# Substitutions in an antibody Fv directed at a Rhizobiaceae SinR family protein

Target, a SinR family protein from Rhizobiaceae: MIYAINYDLKKKGQDYSGLHEAIKQIGDWLKCLESCWLVDTAIGADAIVDRIKKHFDSNDRLLVAKVTRDYQGLLTTEDWRWIDARL

Starting Fv, heavy and light variable domains: VH: EVQLVESGGGLIQPGGSLRLSCSASEFTLSKSFMTWVRQAPGKGLEWVSIIFIKGNTYYADSVKGRFSISRDDSRNTLYLQMNSLRAEDTAVYYCARDGLPVSRSRREDIEDIWGQGTMVTVSS VL: QSALTQPPSASGSPGQSVTISCTGTRSDVEYFDYVSWYQQHPGKAPKLIISEVSKRPSGVPARFSGSKSGNRASLTVSGLQTEDEADYYCSSYLGFKRQYVFGTGTKVTVL

The predicted pose of the binder on its target:
Amino acid sequence: MIYAINYDLKKKGQDYSGLHEAIKQIGDWLKCLESCWLVDTAIGADAIVDRIKKHFDSNDRLLVAKVTRDYQGLLTTEDWRWIDARL
Amino acid sequence: EVQLVESGGGLIQPGGSLRLSCSASEFTLSKSFMTWVRQAPGKGLEWVSIIFIKGNTYYADSVKGRFSISRDDSRNTLYLQMNSLRAEDTAVYYCARDGLPVSRSRREDIEDIWGQGTMVTVSS
Amino acid sequence: QSALTQPPSASGSPGQSVTISCTGTRSDVEYFDYVSWYQQHPGKAPKLIISEVSKRPSGVPARFSGSKSGNRASLTVSGLQTEDEADYYCSSYLGFKRQYVFGTGTKVTVL
Repeated sequence: MIYAINYDLKKKGQDYSGLHEAIKQIGDWLKCLESCWLVDTAIGADAIVDRIKKHFDSNDRLLVAKVTRDYQGLLTTEDWRWIDARL
Repeated sequence: EVQLVESGGGLIQPGGSLRLSCSASEFTLSKSFMTWVRQAPGKGLEWVSIIFIKGNTYYADSVKGRFSISRDDSRNTLYLQMNSLRAEDTAVYYCARDGLPVSRSRREDIEDIWGQGTMVTVSS
Repeated sequence: QSALTQPPSASGSPGQSVTISCTGTRSDVEYFDYVSWYQQHPGKAPKLIISEVSKRPSGVPARFSGSKSGNRASLTVSGLQTEDEADYYCSSYLGFKRQYVFGTGTKVTVL
């Protein structure tokens, strides 16, 4: 299953390597946008949030949503190949 | 040995239908992007259709609405149903396993595999 | 869908280099960022020799190399050998359409 992890982080210039590593540990991954990751995982949106929420403060926003076969975008070929193989 | 074998080609009149088959040996079709590519006599390659690992299908504009790609996972066989055939569909039809990477990790290359092709002739 | 443009032929003597161009079509929604190259000997099926602009699959000799600048990709065959005489096709994945396109093809002759 593919989930999109979308966030809005208010403190610019902060080191977010901990968040990035936590996302990468969820499953096979693609960082398709500056603040959007796709992950291929067997766990659900609640479990994904539970694994990463400690990296967010009260000013940040986070949305995790399941990606369906009705997807479209303006992406690189590498991104398309990753998504197309999994959906 | 890993291979693909096409069958079902032949001579057909315009407006007719044919179904091509492509049997795979020693790999699982449903774990690969599978394609049909055609080549008219003395001409270049033309992409026809693809079926994604998860079953989504896409077509070249020239065949959309007339051709249908499918697979039977229990028989490890790929199909191309060709309807409303036209003279310009005359070609050798290849099935192929897409050898292009689909992962950030590049520890394993995926080799492209092609059949030897099956000839379809659409003529009065 | 438009074919990618290639020269119809190219030639070189053994040991020389031959470069083949592949020119993509401009589009507001499709990128020309990922080019593959296929080799086809007479009477044979095609074989992938370059993927991702410049990557060689296992077993492809190092004398085959690929590059891209803007809307133009190139395949170079250095140290040309008689077995390199074949037809060569570029291809691109049109991700927005989820379609592939091949180039018009180039016949390489070894003199």

The site centres on the target's C-terminal helix, T77 to R86, together with the preceding loop from R69 to T76, the terminal L87 and a strand around W29. Antibody residues are always marked heavy or light, and unmarked residues belong to the target. Numbering is sequential along each chain and follows no antibody scheme.

All structures and effects come from computational prediction of the interface, not from measurement. Each variant is built on, and compared with, the incumbent, meaning the best design so far.

## Heavy L100Y and light V29R/Y31R

In the starting design, heavy L100 in CDR-H3 lies against R81 and makes a backbone hydrogen bond to it. In CDR-L1, light V29 touches L74, and light Y31 rests on L75 and T76. Together the substitutions are expected to enhance affinity, and the variant becomes the incumbent.

Light R31 keeps the tyrosine's packing and adds a hydrogen bond to the L75 backbone. Heavy Y100 stays against R81 without the backbone bond, light R29 only grazes L74, and light Y93 leaves W80. The new bond may help, but no single substitution can be credited.

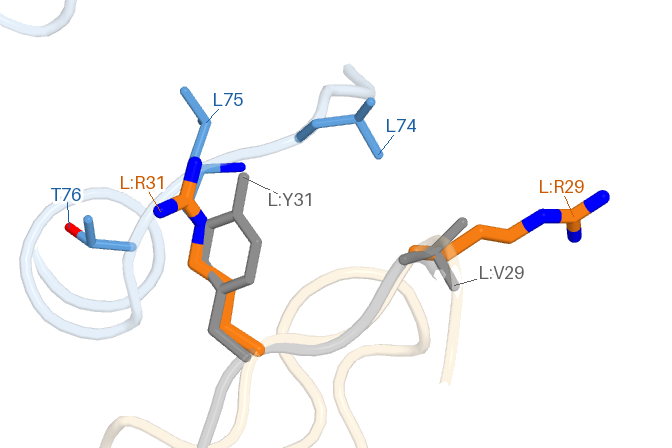
Light Y31R and V29R beside L74, L75 and T76, with old side chains gray, new ones orange and target residues blue. Here and below, any dashes link polar atoms that lie close in one sampled model; the text follows the consensus of the predictions, so the two can differ.

## Heavy N56K/D98A and light R29V

Heavy N56 in CDR-H2 hydrogen-bonds to R69 and the L87 backbone, heavy D98 in CDR-H3 forms a salt bridge with R81, and light R29 brushes L74. The variant ranks far worse. It has no reliable modelled pose, so new contacts cannot be read. Removal of the salt bridge is one plausible cause among several.

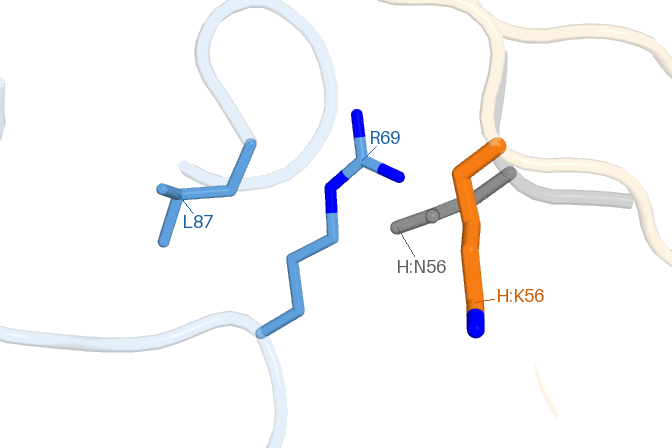
Heavy N56K with R69 and L87.

## Light R98M

Light R98 in CDR-L3 hydrogen-bonds to Q72 and the Y71 backbone while lying against Y71 and W80. Methionine is predicted to diminish binding sharply, and the Fv's placement becomes uncertain. Methionine is long and flexible but lacks arginine's hydrogen-bond donors, which suggests that packing alone is insufficient here.

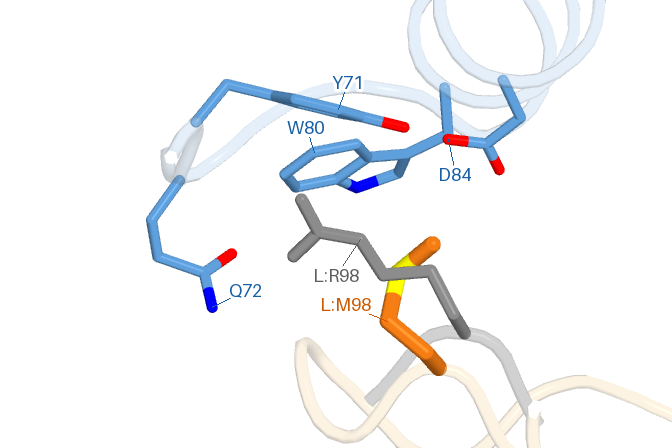
Light R98M, laid onto the earlier design's pose, with Y71, Q72, W80 and D84.

## Heavy D98G

This substitution alone removes the heavy D98 side chain, the charged partner of R81. A large reduction in affinity is expected, and no dependable complex emerges. The lost charge pair is the likely reason, although glycine may also loosen the base of CDR-H3.

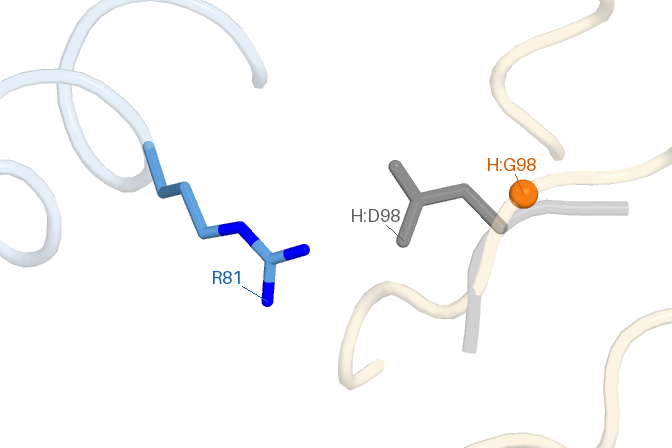
Heavy D98G with R81.

## Heavy G55E/D98S and light R29H

Heavy G55 and light R29 make only glancing contact with R69 and L74, respectively, whereas heavy D98 pairs with R81. The combination ranks far worse, with its binding geometry unresolved. Serine is polar but uncharged, so the result fits a need for aspartate, though the other substitutions may contribute.

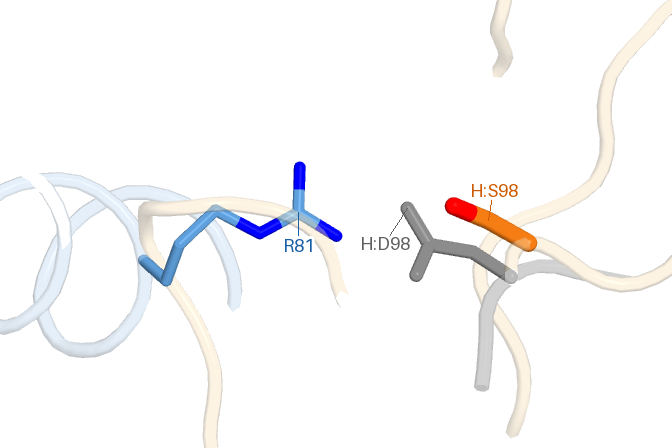
Heavy D98S, laid onto the earlier design's pose, with R81.

## Heavy F33Y

Heavy F33 in CDR-H1 sits against R81, D84 and A85 on the helix. Tyrosine is predicted to diminish binding greatly, leaving no trustworthy pose. Since it adds only a hydroxyl, the ring probably occupies a snug space with no room or partner for a polar tip.

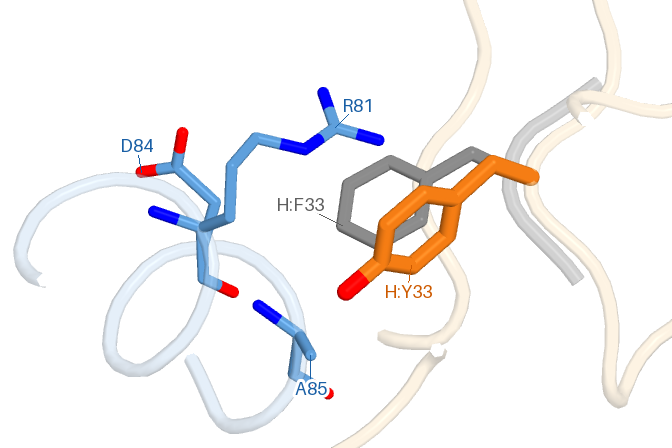
Heavy F33Y, laid onto the earlier design's pose, with R81, D84 and A85.

## Heavy F33L/G55E and light G95R

Heavy F33 covers the helix, while heavy G55 and light G95 just reach R69 and W80, respectively. These substitutions are expected to reduce affinity severely. The complex is too uncertain to interpret, but leucine may fill the ring's space poorly, and long side chains may crowd either glycine site.

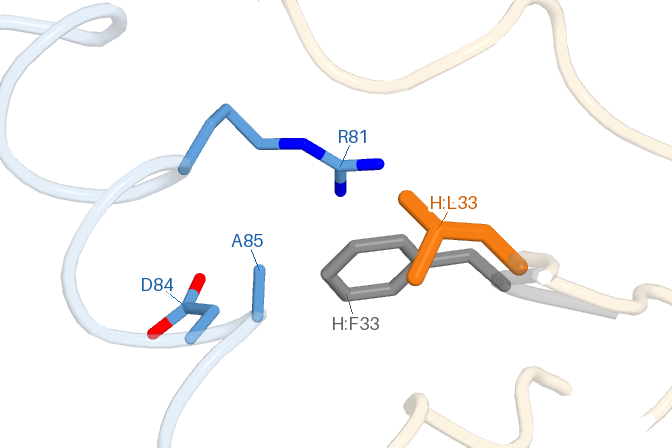
Heavy F33L, laid onto the earlier design's pose, with R81, D84 and A85.

## Heavy F52V/D98E and light G95Q

Heavy F52 rests on D84, heavy D98 pairs with R81, and light G95 skims W80. This variant ranks far worse and cannot be placed reliably. Glutamate preserves the negative charge, but its extra length may misalign the salt bridge. Loss of the aromatic ring or of the glycine could equally be responsible.

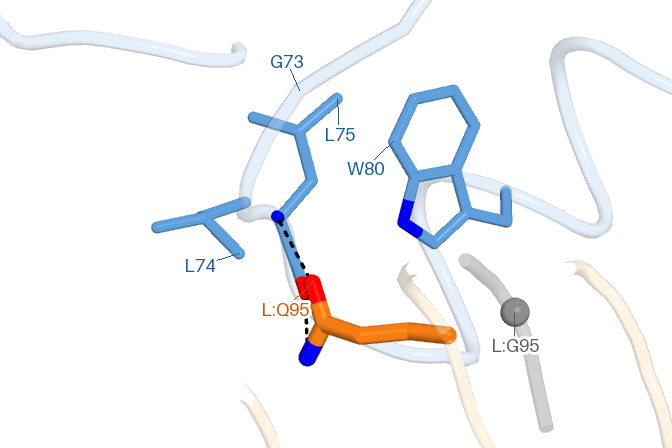
Light G95Q with G73, L74, L75 and W80.

## Light R29V

Light R29, in marginal contact with L74, reverts to the starting valine. The reversion is predicted to diminish binding steeply, and no convincing pose is found. The contacts do not explain this, especially as valine touches L74 in the starting design. The result does show that the earlier combination containing light R29V cannot be blamed on its heavy substitutions alone.

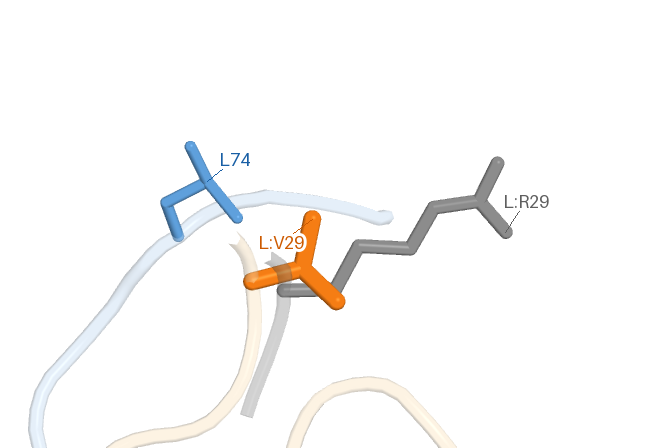
Light R29V with L74.

## Heavy F33G/D98A and light Y34V

Heavy F33 and heavy D98 both engage R81, and light Y34 lies against T77. The variant ranks far below the incumbent, without a well-defined binding mode. Removing two rings and a charge probably strips away much of the surface that holds the helix.

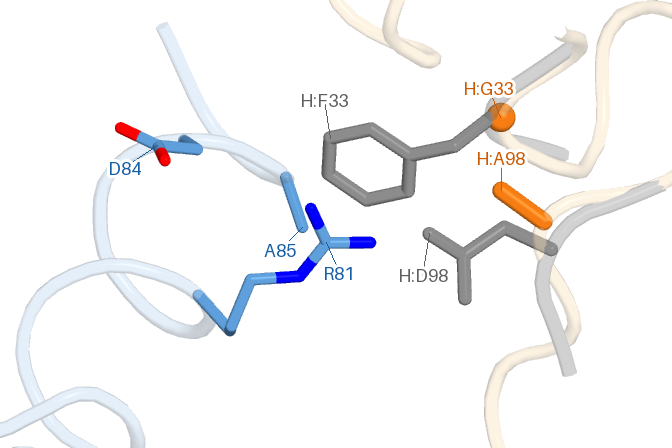
Heavy F33G/D98A, laid onto the earlier design's pose, with R81, D84 and A85.

## Heavy F33I

A branched aliphatic side chain replaces the heavy F33 ring that contacts R81, D84 and A85. The substitution is expected to reduce affinity.

Heavy I33 scarcely reaches R81 and A85, and heavy I53 loses its contact with A85. Elsewhere, heavy R104 meets W82, light R29 settles against L74, and light R98 forms a salt bridge with D84. These gains apparently do not offset looser packing at the centre.

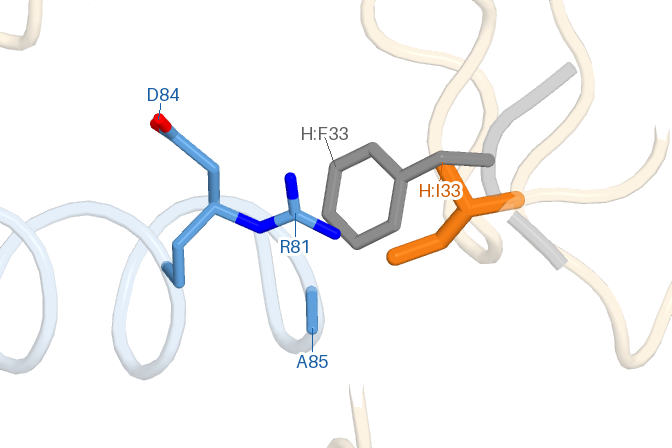
Heavy F33I with R81, D84 and A85.

## Heavy N56R

Heavy N56 lies against R69 and hydrogen-bonds to it and to the L87 backbone. Arginine is predicted to boost binding greatly, and this variant becomes the incumbent.

Heavy R56 retains the R69 packing and the L87 bond. It also contacts and hydrogen-bonds to Y71 and forms a salt bridge with D84. Its reach lets it engage loop and helix together, which likely outweighs the cost of a positive charge close to R69.

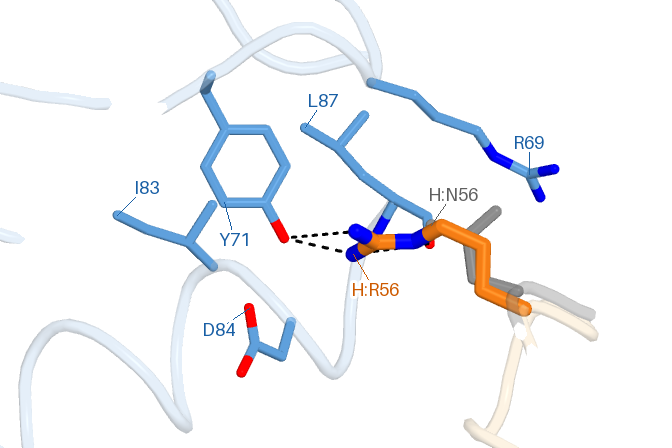
Heavy N56R with R69, Y71, I83, D84 and L87.

## Heavy I53V/Y100M/R104P

In the new incumbent, heavy I53 touches A85, and heavy Y100 touches T77 and R81. Heavy R104 lies on W29, hydrogen-bonds to its backbone and forms a salt bridge with E78. The variant ranks worse.

Heavy V53 and heavy M100 preserve their packing, and the methionine adds a backbone hydrogen bond to R81. Heavy P104 loses W29 and only grazes E78, making proline the likeliest cause, although it is not tested alone.

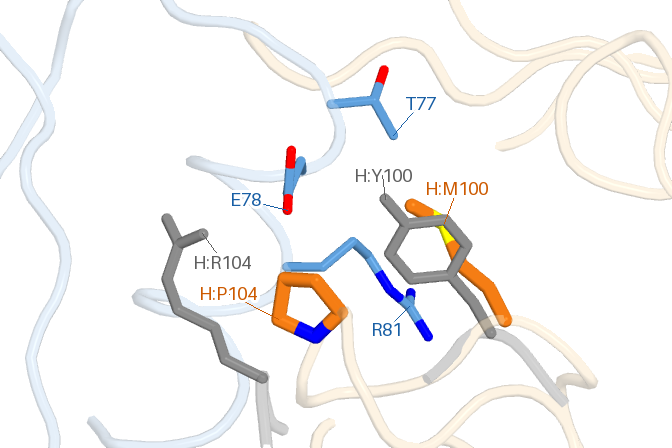
Heavy R104P and Y100M with T77, E78 and R81, the old binder laid onto the new pose.

## Heavy K54W/R56Y and light R29I

Heavy K54 makes a backbone hydrogen bond to R69 and lies along R86 and L87. Heavy R56 links Y71, D84 and L87, while light R29 brushes L74. The set is expected to reduce affinity substantially, and its pose is indeterminate. Tyrosine cannot supply the D84 salt bridge, and isoleucine resembles the disfavored valine at light 29, so several effects may combine.

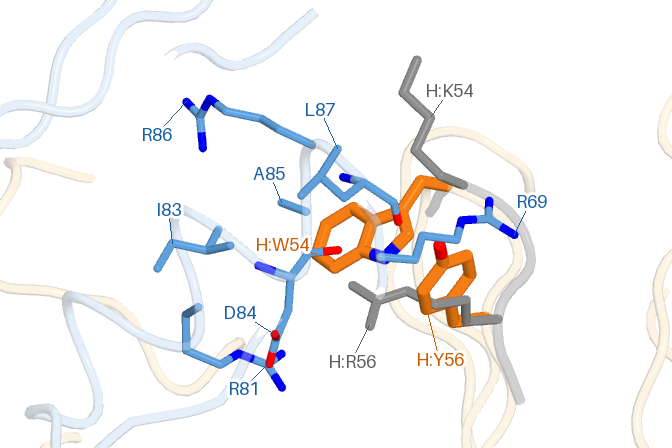
Heavy K54W/R56Y, laid onto the earlier design's pose, with target residues including R69, D84, R86 and L87.

## Heavy F52L/Y100F and light R98P

Heavy F52 contacts D84, and heavy Y100 contacts T77 and R81. Light R98 engages Y71, Q72 and W80 and, in this incumbent, pairs with D84. The result ranks far worse.

Heavy L52 and heavy F100 still meet D84 and R81, respectively, but light P98 retains only a faint touch on D84. Hydrogen bonds from light Y93 to D84 and from light F96 to Q72 also disappear. Proline probably disrupts the CDR-L3 network, and new contacts, including a salt bridge from heavy R107 to E78, seem not to compensate.

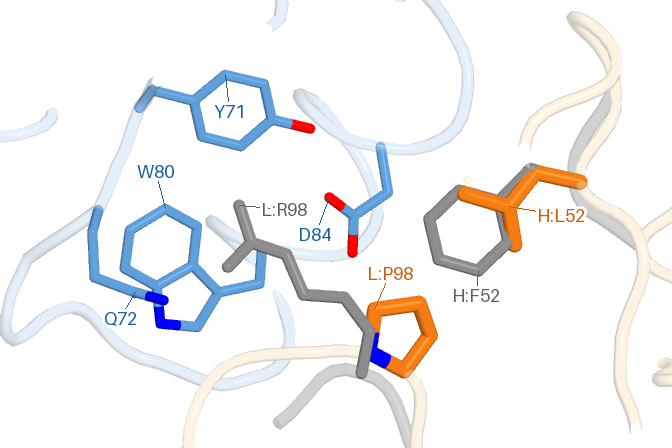
Light R98P and heavy F52L with Y71, Q72, W80 and D84.

## Heavy K54W

Here the only change is tryptophan for heavy K54, which contacts R69, R86 and L87. It is predicted to diminish binding.

Heavy W54 keeps those contacts and adds a hydrogen bond to the A85 backbone, while heavy R56 gains packing against L87. The contacts therefore do not account for the decline. One possibility is that lysine's charge suits the nearby C terminus of the target.

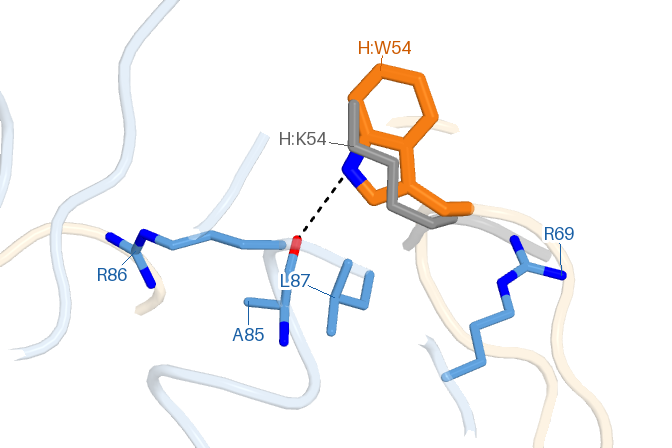
Heavy K54W with R69, A85, R86 and L87.

## Heavy R56N/Y100L/R104P

Two reversions accompany a proline substitution. Heavy R56 spans R69, Y71, D84 and L87, heavy Y100 rests on T77 and R81, and heavy R104 holds W29 and E78. A large drop in affinity is expected.

Heavy N56 engages only R69, heavy L100 keeps R81 but not T77, and heavy P104 touches E78 without the salt bridge or the W29 contacts. The loss of both arginines' polar interactions is the probable explanation.

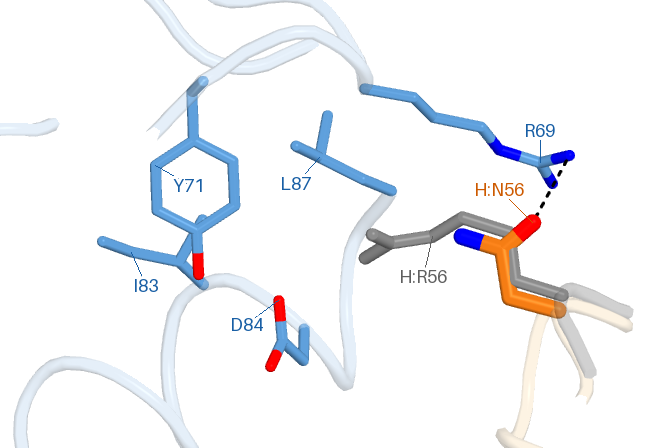
Heavy R56N with R69, Y71, I83, D84 and L87.

## Heavy F33Q

Glutamine takes the place of the heavy F33 ring against R81, D84 and A85. The variant ranks worse. Heavy Q33 makes only slight contact with D84 and A85, although light Y93 gains packing against W80. A flexible amide seems unable to reproduce the ring's broad, flat contact.

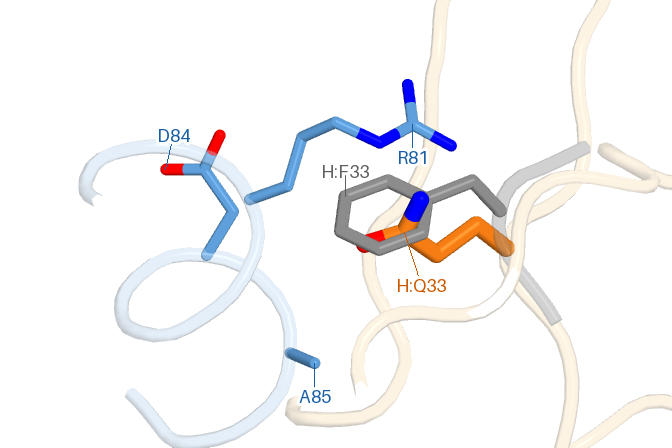
Heavy F33Q with R81, D84 and A85.

## Heavy N56R/L100Y and light V29R/Y31R together

The best design overall carries these four substitutions. It ranks far better than the start, and its interface is predicted with confidence.

Final Fv: VH: EVQLVESGGGLIQPGGSLRLSCSASEFTLSKSFMTWVRQAPGKGLEWVSIIFIKGRTYYADSVKGRFSISRDDSRNTLYLQMNSLRAEDTAVYYCARDGYPVSRSRREDIEDIWGQGTMVTVSS VL: QSALTQPPSASGSPGQSVTISCTGTRSDRERFDYVSWYQQHPGKAPKLIISEVSKRPSGVPARFSGSKSGNRASLTVSGLQTEDEADYYCSSYLGFKRQYVFGTGTKVTVL

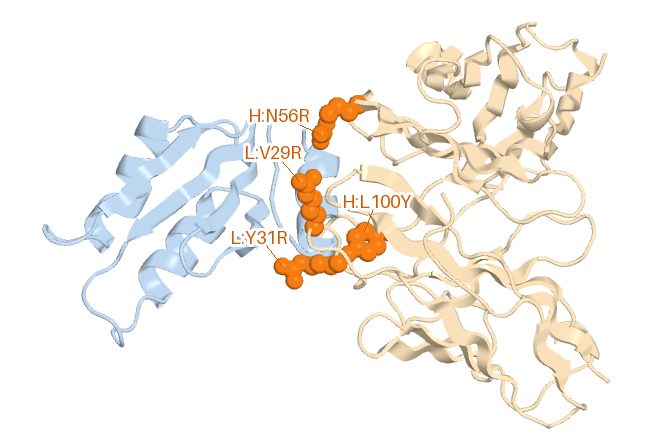
The final complex, with the target pale blue, the binder pale orange and side chains that differ from the start as orange spheres.

## What the target wants from a binder

The predictions favor close packing on the helix, supported by complementary charges. Phenylalanine at heavy 33 covers R81, D84 and A85, and outranks tyrosine, isoleucine and glutamine in single substitutions. Aspartate at heavy 98 pairs with R81. Every variant that replaces it ranks far worse, though only glycine is tested alone.

Around this centre, the predictions favor arginines that combine packing with polar bonds. Heavy R56 joins Y71, D84 and L87 and gives the clearest single gain, while light R98 ties Y71 and Q72 to W80 and D84. Support for heavy R104 at W29 and E78, light R31 at L75 and T76, and heavy Y100 at T77 and R81 comes only from combined substitutions. Arginine is also preferred to valine at light 29, and lysine to tryptophan at heavy 54, for reasons the contacts leave open.

The predictions argue against altering the heavy F33 ring, removing the charged partners of R81 and D84 and, more tentatively, placing proline at light 98 or heavy 104. Added contacts alone are a poor guide, since several variants gain them and still rank worse.